# Tuning a minibinder against a Chryseobacterium NHLP leader peptide domain-containing protein

Target: MKLTEEQRKGQRILFKIIREAWENESFKKALIDNPEETISKFLGQKIPFRKKIIVTDQSNQDYLYINIPIKPNDKDVDDHLFNE

Starting binder, 94 residues: GEEELIEEIKEEIKEFSESLAEKLEKLRESGKLSSEEAAHYYQSLVQNEISFAIQRREAENGRKINYKKVMEAAYEAGVIPLTPASEPFKDLLQ

Co-folded model of the target and the binder:
């Protein structure tokens, strides 16, 4: 998938947030507890979040973390993504 | 060492993400997925593959692999997943 320049910028910003959480435990805790406010303060801008945010802390490497995506409701989608 | 394993993981993730992107684009072009749904599956499944690739290498080598270094390598390789996680930020800081 090709990313637009705006999408690349968005990913750079997200990765800045992730890097801060890696290096700053109080920021990480604030990010988990109150992500919308913590992000807005970090970036110095009010962010128009359209969805509520859940932050998943995967820092404990004794665990395998598995994302459960949306269940496909189309057989062709299911076959292409999950039945190869 | 660890740097060699991280490079192998990075290449595996790149190959997986390119194959997945091709599948998702075909489904989107055929009308089976919206652009938002394709982005959701891409992000979710690439992140799963990162986790699985790390776990496989840890099992094979009997040592921990630094997750942060893998994520940094994946970011440098351009395989960091798209939105939804990054969507709120794409129009910021013109």
């Amino acid at each position: 998938m090709k990313l637009t320049e705006e999408q690349r910028k968005g990913q750079r910003i997200l990765f800045k947030i992730i890097r801060e959480a890696w290096e700053n435990e109080s920021f990480k805790k604030a990010l988990i507890d109150n992500p919308e406010e913590t992000i807005s303060k970090f970036l110095g801008q009010k962010i128009p979040f359209r969805k509520k945010i859940i932050v998943t802390d995967q820092s404990n490497q004794d665990y395998l973390y598995i994302n459960i995506p949306i269940k496909p409701n189309d057989k062709d989608v299911d076959d292409h993504l999950f039945n190869e | 060492g660890e740097e060699e394993l991280i490079e192998e993981i990075k290449e595996e993730i790149k190959e997986f993400s390119e194959s997945l992107a091709e599948k998702l684009e075909k489904l989107r072009e055929s009308g089976k997925l919206s652009s938002e749904e394709a982005a959701h599956y891409y992000q979710s499944l690439v992140q799963n593959e990162i986790s699985f690739a790390i776990q496989r290498r840890e099992a094979e080598n009997g040592r921990k692999i630094n997750y942060k270094k893998v994520m940094e390598a994946a970011y440098e390789a351009g395989v960091i997943p798209l939105t939804p996680a990054s969507e709120p930020f794409k129009d910021l800081l013109q």

The site is broad. Binder helix 1 lies against target Val77, His80 and Leu81, while helix 2 follows the target loop from Leu64 to Ile70. Helix 3 covers target Phe15 and Trp22, and the binder's tail sets Phe89 among target Ile13, Leu14, Leu43, Ile47 and Phe49.

The structures are computed, and every effect on binding reflects a prediction model's judgment of the interface, not a measurement. Each mutant is compared with the template, the best design so far, and its substitutions carry forward only if it becomes the template.

## L24I, K68E, L92A

Binder Leu24 touches target Leu81, Lys68 meets target Trp22 and Glu23, and Leu92 rests on target Ile13 and Ile47. Predicted binding is essentially unchanged. The Glu23 salt bridge and some hydrophobic packing go, while Ala92 gains a backbone hydrogen bond to target Lys9, which may compensate.

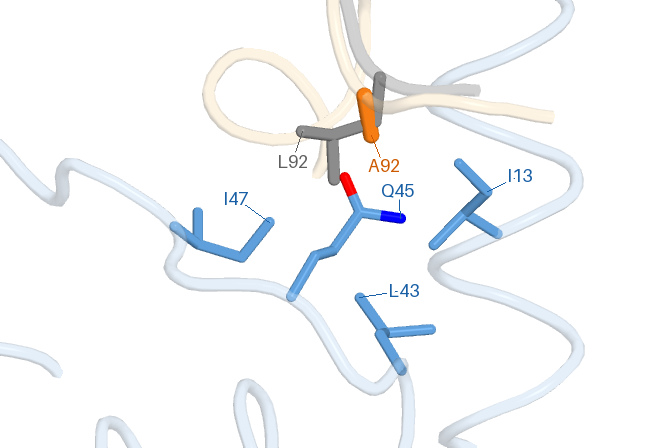
L92A beside target Ile13 and Ile47, with the old side chain gray, the new one orange and target residues blue. Throughout, dashed lines are the polar contacts of just the one model drawn; a bond that most other predictions lack is treated as absent in the text.

## H40F, E72W, S86W

Binder His40 hydrogen-bonds to the backbone of target Ile70, Glu72 touches target Phe15 and Trp22, and Ser86 sits against target Gly10, Gln11 and Leu14. The mutant underperforms badly in silico. No reliable binding pose emerges, so contacts cannot show which aromatic substitution is responsible.

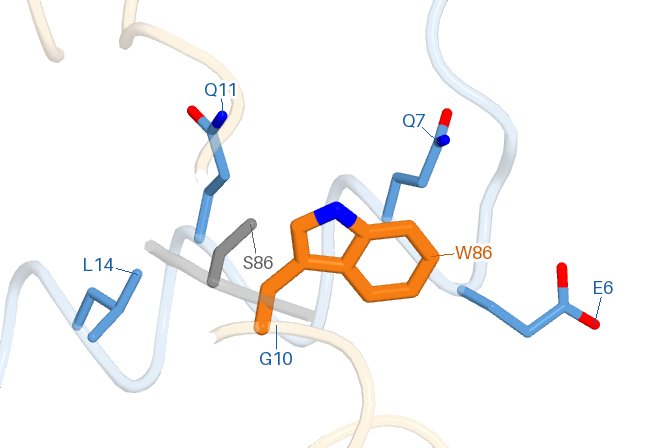
S86W with target Gly10, Gln11 and Leu14.

## L27M, I80L, S86Q

Binder Leu27 contacts target Val77, His80 and Leu81, Ile80 grazes target Gln11, and Ser86 lies against that same helix. The prediction hardly moves. Met27 keeps all three partners, and Leu80's new contact with target Phe15 perhaps offsets Gln86's reduced packing.

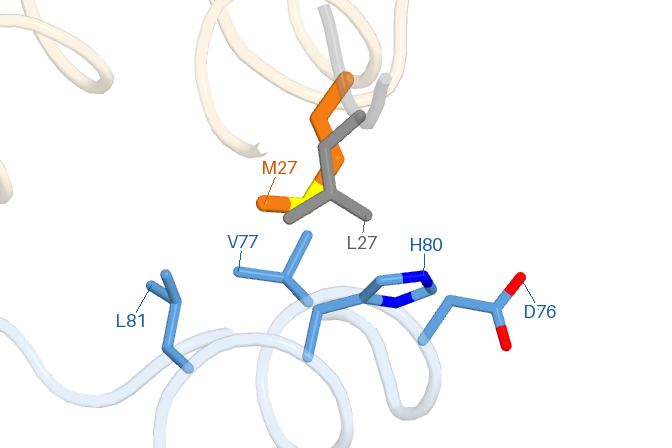
L27M with target Val77, His80 and Leu81.

## I80P, T83V, L93P

These tail residues only brush the target: Ile80 at Gln11, Thr83 at Gln7, and Leu93 at Lys9 and Gln45. The set is predicted to improve binding and becomes the template. Pro80 now meets target Leu3, and Pro93 target Gln45. The prolines may also stiffen the tail, though no substitution is tested alone.

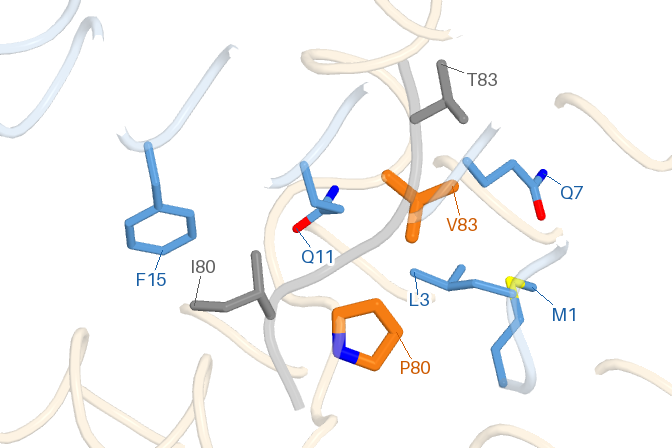
T83V and I80P with target Leu3, Gln7 and Gln11.

## L45Q, S51R, E58D, E72V

Binder Leu45 touches target Phe82, Ser51 bonds to the backbone of target Tyr65, Glu58 skims target Gln61, and Glu72 meets target Arg19 and Trp22. In silico, the mutant falls far behind. Gln45 scarcely reaches Phe82, Arg51 switches to the backbone of target Gln58, and Asp58 and Val72 disengage. The losses probably add up.

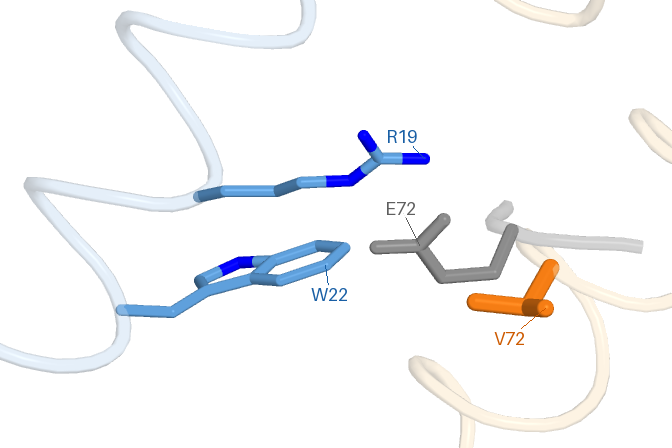
E72V with target Arg19 and Trp22.

## L82H

Binder Leu82 touches target Leu14 and bonds through its backbone to target Gln11. The mutant matches the template in silico. His82 keeps both contacts and adds target Ile18, but binder Phe89 leaves Leu14, possibly an even trade.

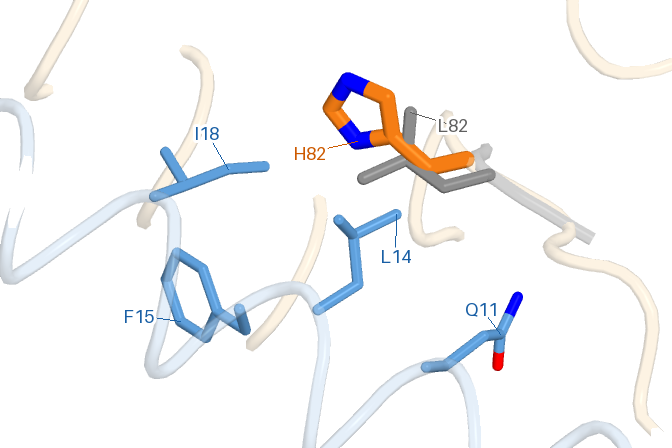
L82H with target Gln11, Leu14 and Ile18.

## S51N

Binder Ser51, on helix 2, hydrogen-bonds to the backbone of target Tyr65. Asparagine is predicted to improve binding, and this mutant becomes the template. Asn51 keeps that bond and adds one to target Gln58, probably because its longer amide side chain can span both partners.

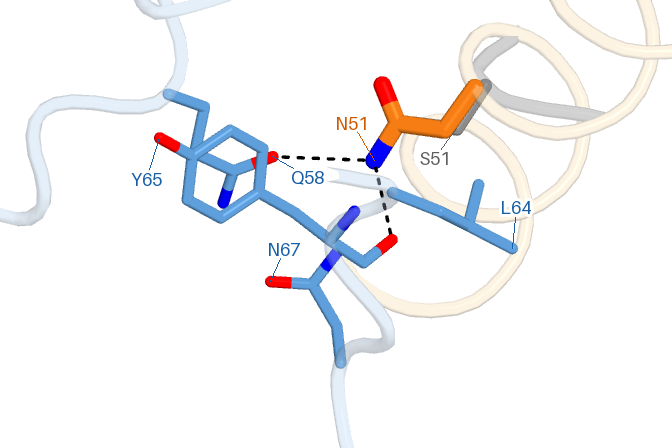
S51N with target Gln58 and Tyr65.

## K23R, K68M, E87Y, K90M

Binder Lys23 grazes target His80 and Leu81, and Glu87 target Gln7; Lys68 rests on target Trp22, and Lys90 on target Glu6. The combination is predicted to impair binding severely. All four new residues make contacts, but binder Glu72 leaves target Phe15 and Trp22, and binder Leu82 loses its bond to target Gln11. The damage may be indirect.

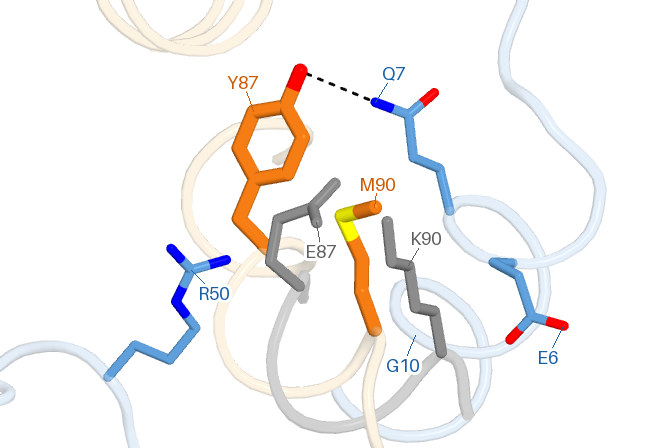
K90M and E87Y with target Glu6 and Gln7.

## L33F, S44D, Q47R, F52L

Binder Leu33 touches target Val77, Ser44 target Pro69, and Phe52 target Leu64 and Ile66, while Gln47 skims target Gln58 and Asn67. This mutant underperforms by a wide margin in silico. Leu52 retains only Leu64, and binder His40 loses target Pro69 and Ile70, suggesting that helix 2 sits less snugly on the loop.

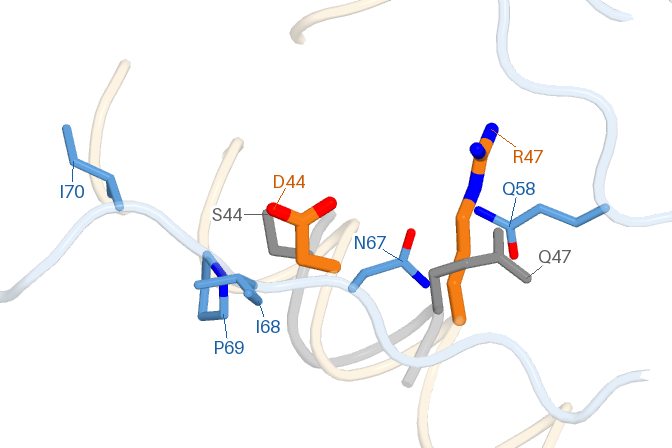
S44D and Q47R with target Gln58, Asn67 and Pro69.

## E72K, A74L, P80I, S86A

Binder Glu72 meets target Phe15, Arg19 and Trp22, Pro80 target Leu3 and Gln11, and Ser86 target Gly10, Gln11 and Leu14; Ala74 has no steady partner. Predicted binding holds level. Ala86 moves to target Glu6, and binder Pro84 takes over its former partners. Lys72 gives up the Arg19 salt bridge, which therefore seems dispensable here.

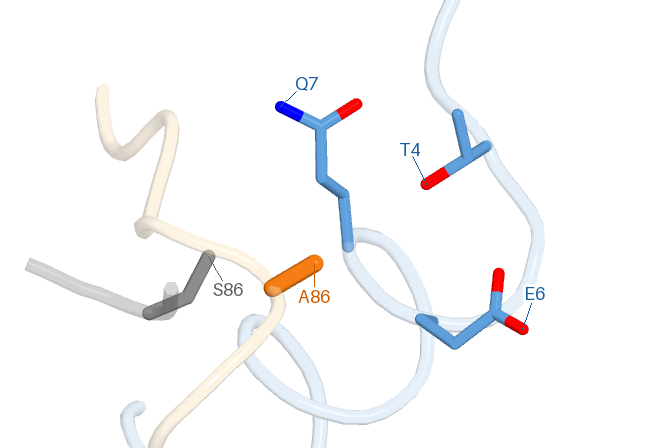
S86A with target Glu6 and Gln7, the old binder laid onto the new pose.

## S44Y, N48P, Q55F, E58T

Binder Ser44 touches target Pro69, Asn48 bonds to the backbone and side chain of target Asn67, and Gln55 and Glu58 graze target Leu64 and Gln61, respectively. The substitutions are predicted to impair binding greatly. Pro48 loses both bonds, and binder Asn51 loses target Tyr65. A proline distorting helix 2 is the likeliest cause.

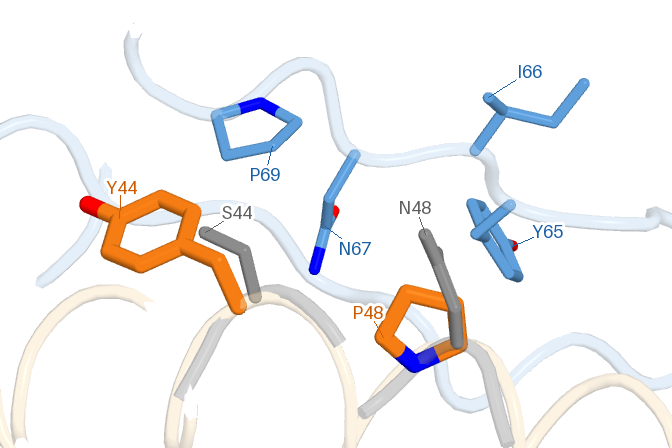
N48P and S44Y with target Tyr65, Asn67 and Pro69.

## K14R, V79I, S86A, K90S

Binder Lys14 and Val79 lack steady target contacts; Ser86 touches target Gly10, Gln11 and Leu14, and Lys90 target Glu6. The mutant outperforms in silico and becomes the template. Ala86 meets Glu6, Ser90's backbone bonds to target Lys9, and binder Pro81, Val83 and Pro84 gain packing. A reseated tail may explain the gain, although S86A brought none in its earlier combination.

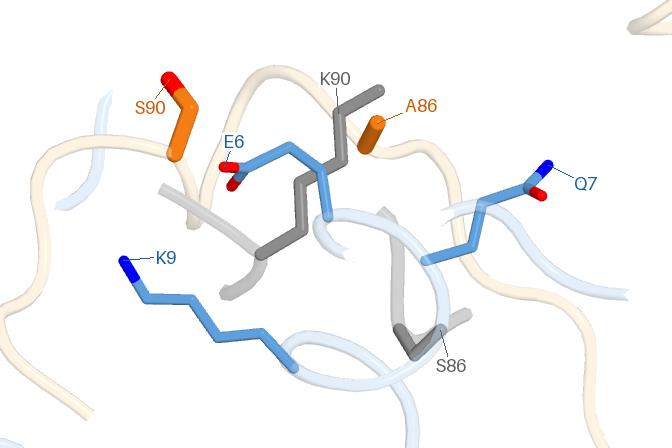
S86A and K90S with target Glu6 and Lys9, the old binder laid onto the new pose.

## E36K, A38E, N66S, A86N

Binder Glu36 pairs with target Lys51, Ala86 touches target Glu6, and Ala38 and Asn66 brush target Met1 and Gln61, respectively. No appreciable change in binding is predicted. Lys36 loses the salt bridge, perhaps balanced by Glu38 settling on Met1 and binder Glu76 pairing with target Arg19.

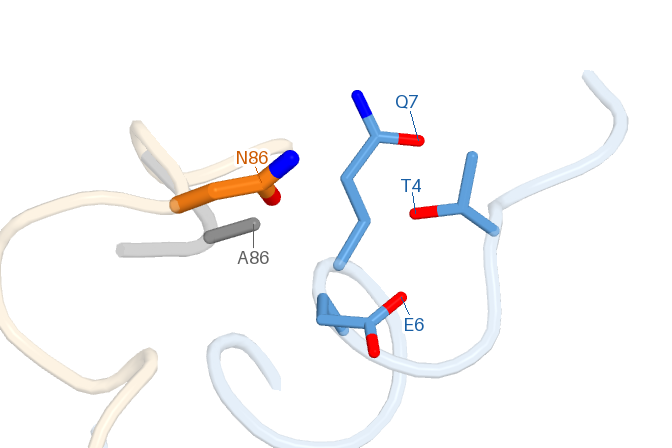
A86N with target Thr4, Glu6 and Gln7.

## L33Y

Binder Leu33, in the loop after helix 1, rests on target Val77. This substitution alone is predicted to impair binding sharply. Tyr33 adds target Leu81, but binder Tyr41 loses target Phe82 and binder Leu27 loses target Asp76. The ring probably crowds its neighbors, consistent with the earlier mutant carrying L33F.

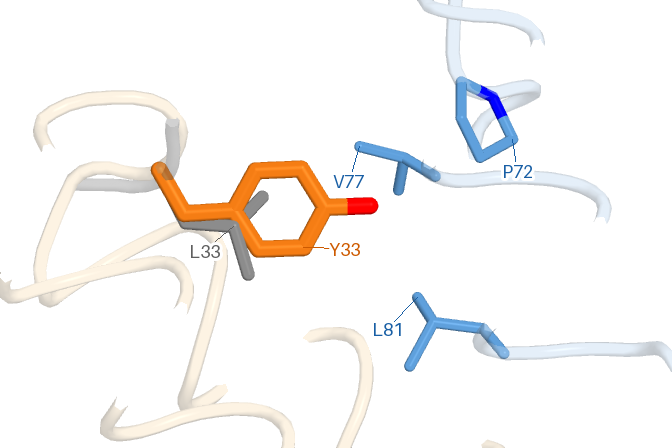
L33Y with target Pro72, Val77 and Leu81.

## L27E, K32R, L92G

Binder Leu27 covers target Asp76, Val77, His80 and Leu81, Lys32 pairs with target Asp74 and Asp76, and Leu92 contacts target Lys9, Ile13, Gln45 and Ile47. The mutant underperforms heavily in silico. Glu27 bonds to His80 but loses Leu81, Arg32 forms neither salt bridge, and Gly92 detaches. Weakening two separate patches plausibly explains the drop.

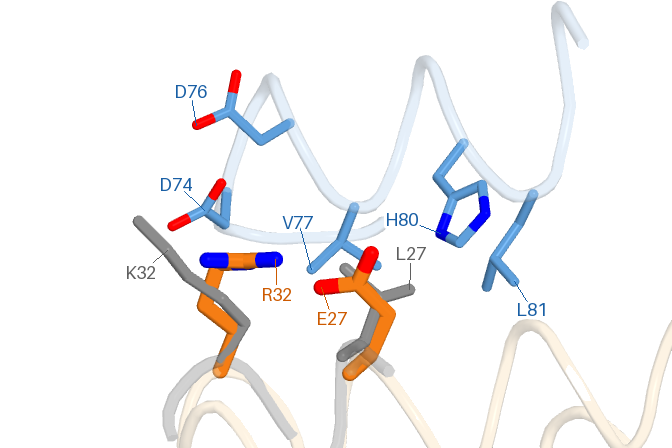
L27E and K32R with target Asp74, Asp76, His80 and Leu81.

## K23R, E36D, E72V

Binder Lys23 skims target His80, Leu81 and Glu84, Glu36 pairs with target Lys51, and Glu72 meets target Arg19 and Trp22. The set is predicted to impair binding. Arg23 gains bonds to the target backbone, but both salt bridges disappear. Each loss was tolerated before, so their combination, or Arg23 itself, may be responsible.

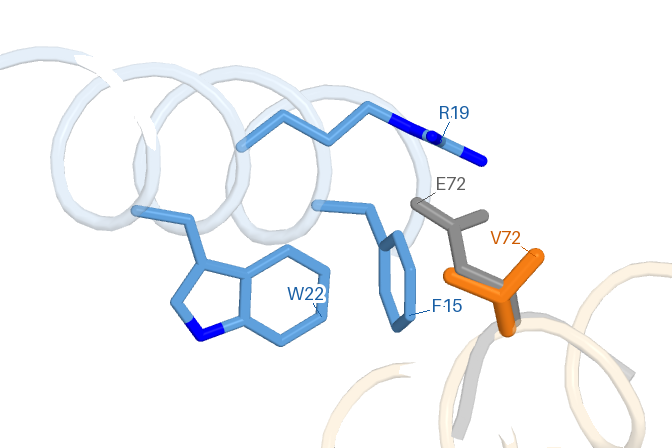
E72V with target Phe15, Arg19 and Trp22.

## K14R, S51N, V79I, I80P, T83V, S86A, K90S and L93P together

The best design carries these substitutions, has a confidently predicted interface, and far outperforms the start in silico.

Final binder: GEEELIEEIKEEIREFSESLAEKLEKLRESGKLSSEEAAHYYQSLVQNEINFAIQRREAENGRKINYKKVMEAAYEAGIPPLVPAAEPFSDLPQ

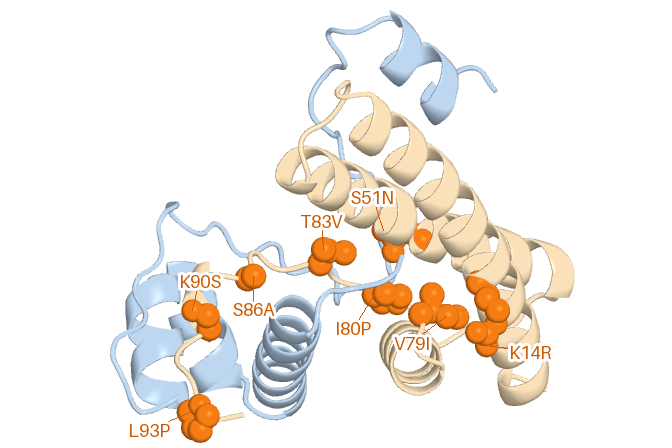
The final complex, with the target pale blue, the binder pale orange and substituted side chains as orange spheres.

The predictions favor an unbroken helix 2 that hydrogen-bonds to the target's loop backbone through binder His40, Tyr41, Asn48 and Asn51. Asparagine at 51 is the only gain traced to a single substitution. Nearby, they favor aliphatic side chains at binder positions 27, 33 and 45 against the target's Val77, Leu81 and Phe82 patch, with lysine at 32 facing target Asp74 and Asp76.

Binder Met71 and Tyr75 cover target Phe15, and binder Phe89 fills a hydrophobic pocket, though none of the three is varied. Around Phe89, the favored tail is rich in proline and has small residues at 86 and 90.

The clearest thing to avoid is an aromatic ring at binder position 33. Proline at 48, polar residues at 27 or 45, and arginine at 23 also look unfavorable, but that evidence comes only from combined substitutions.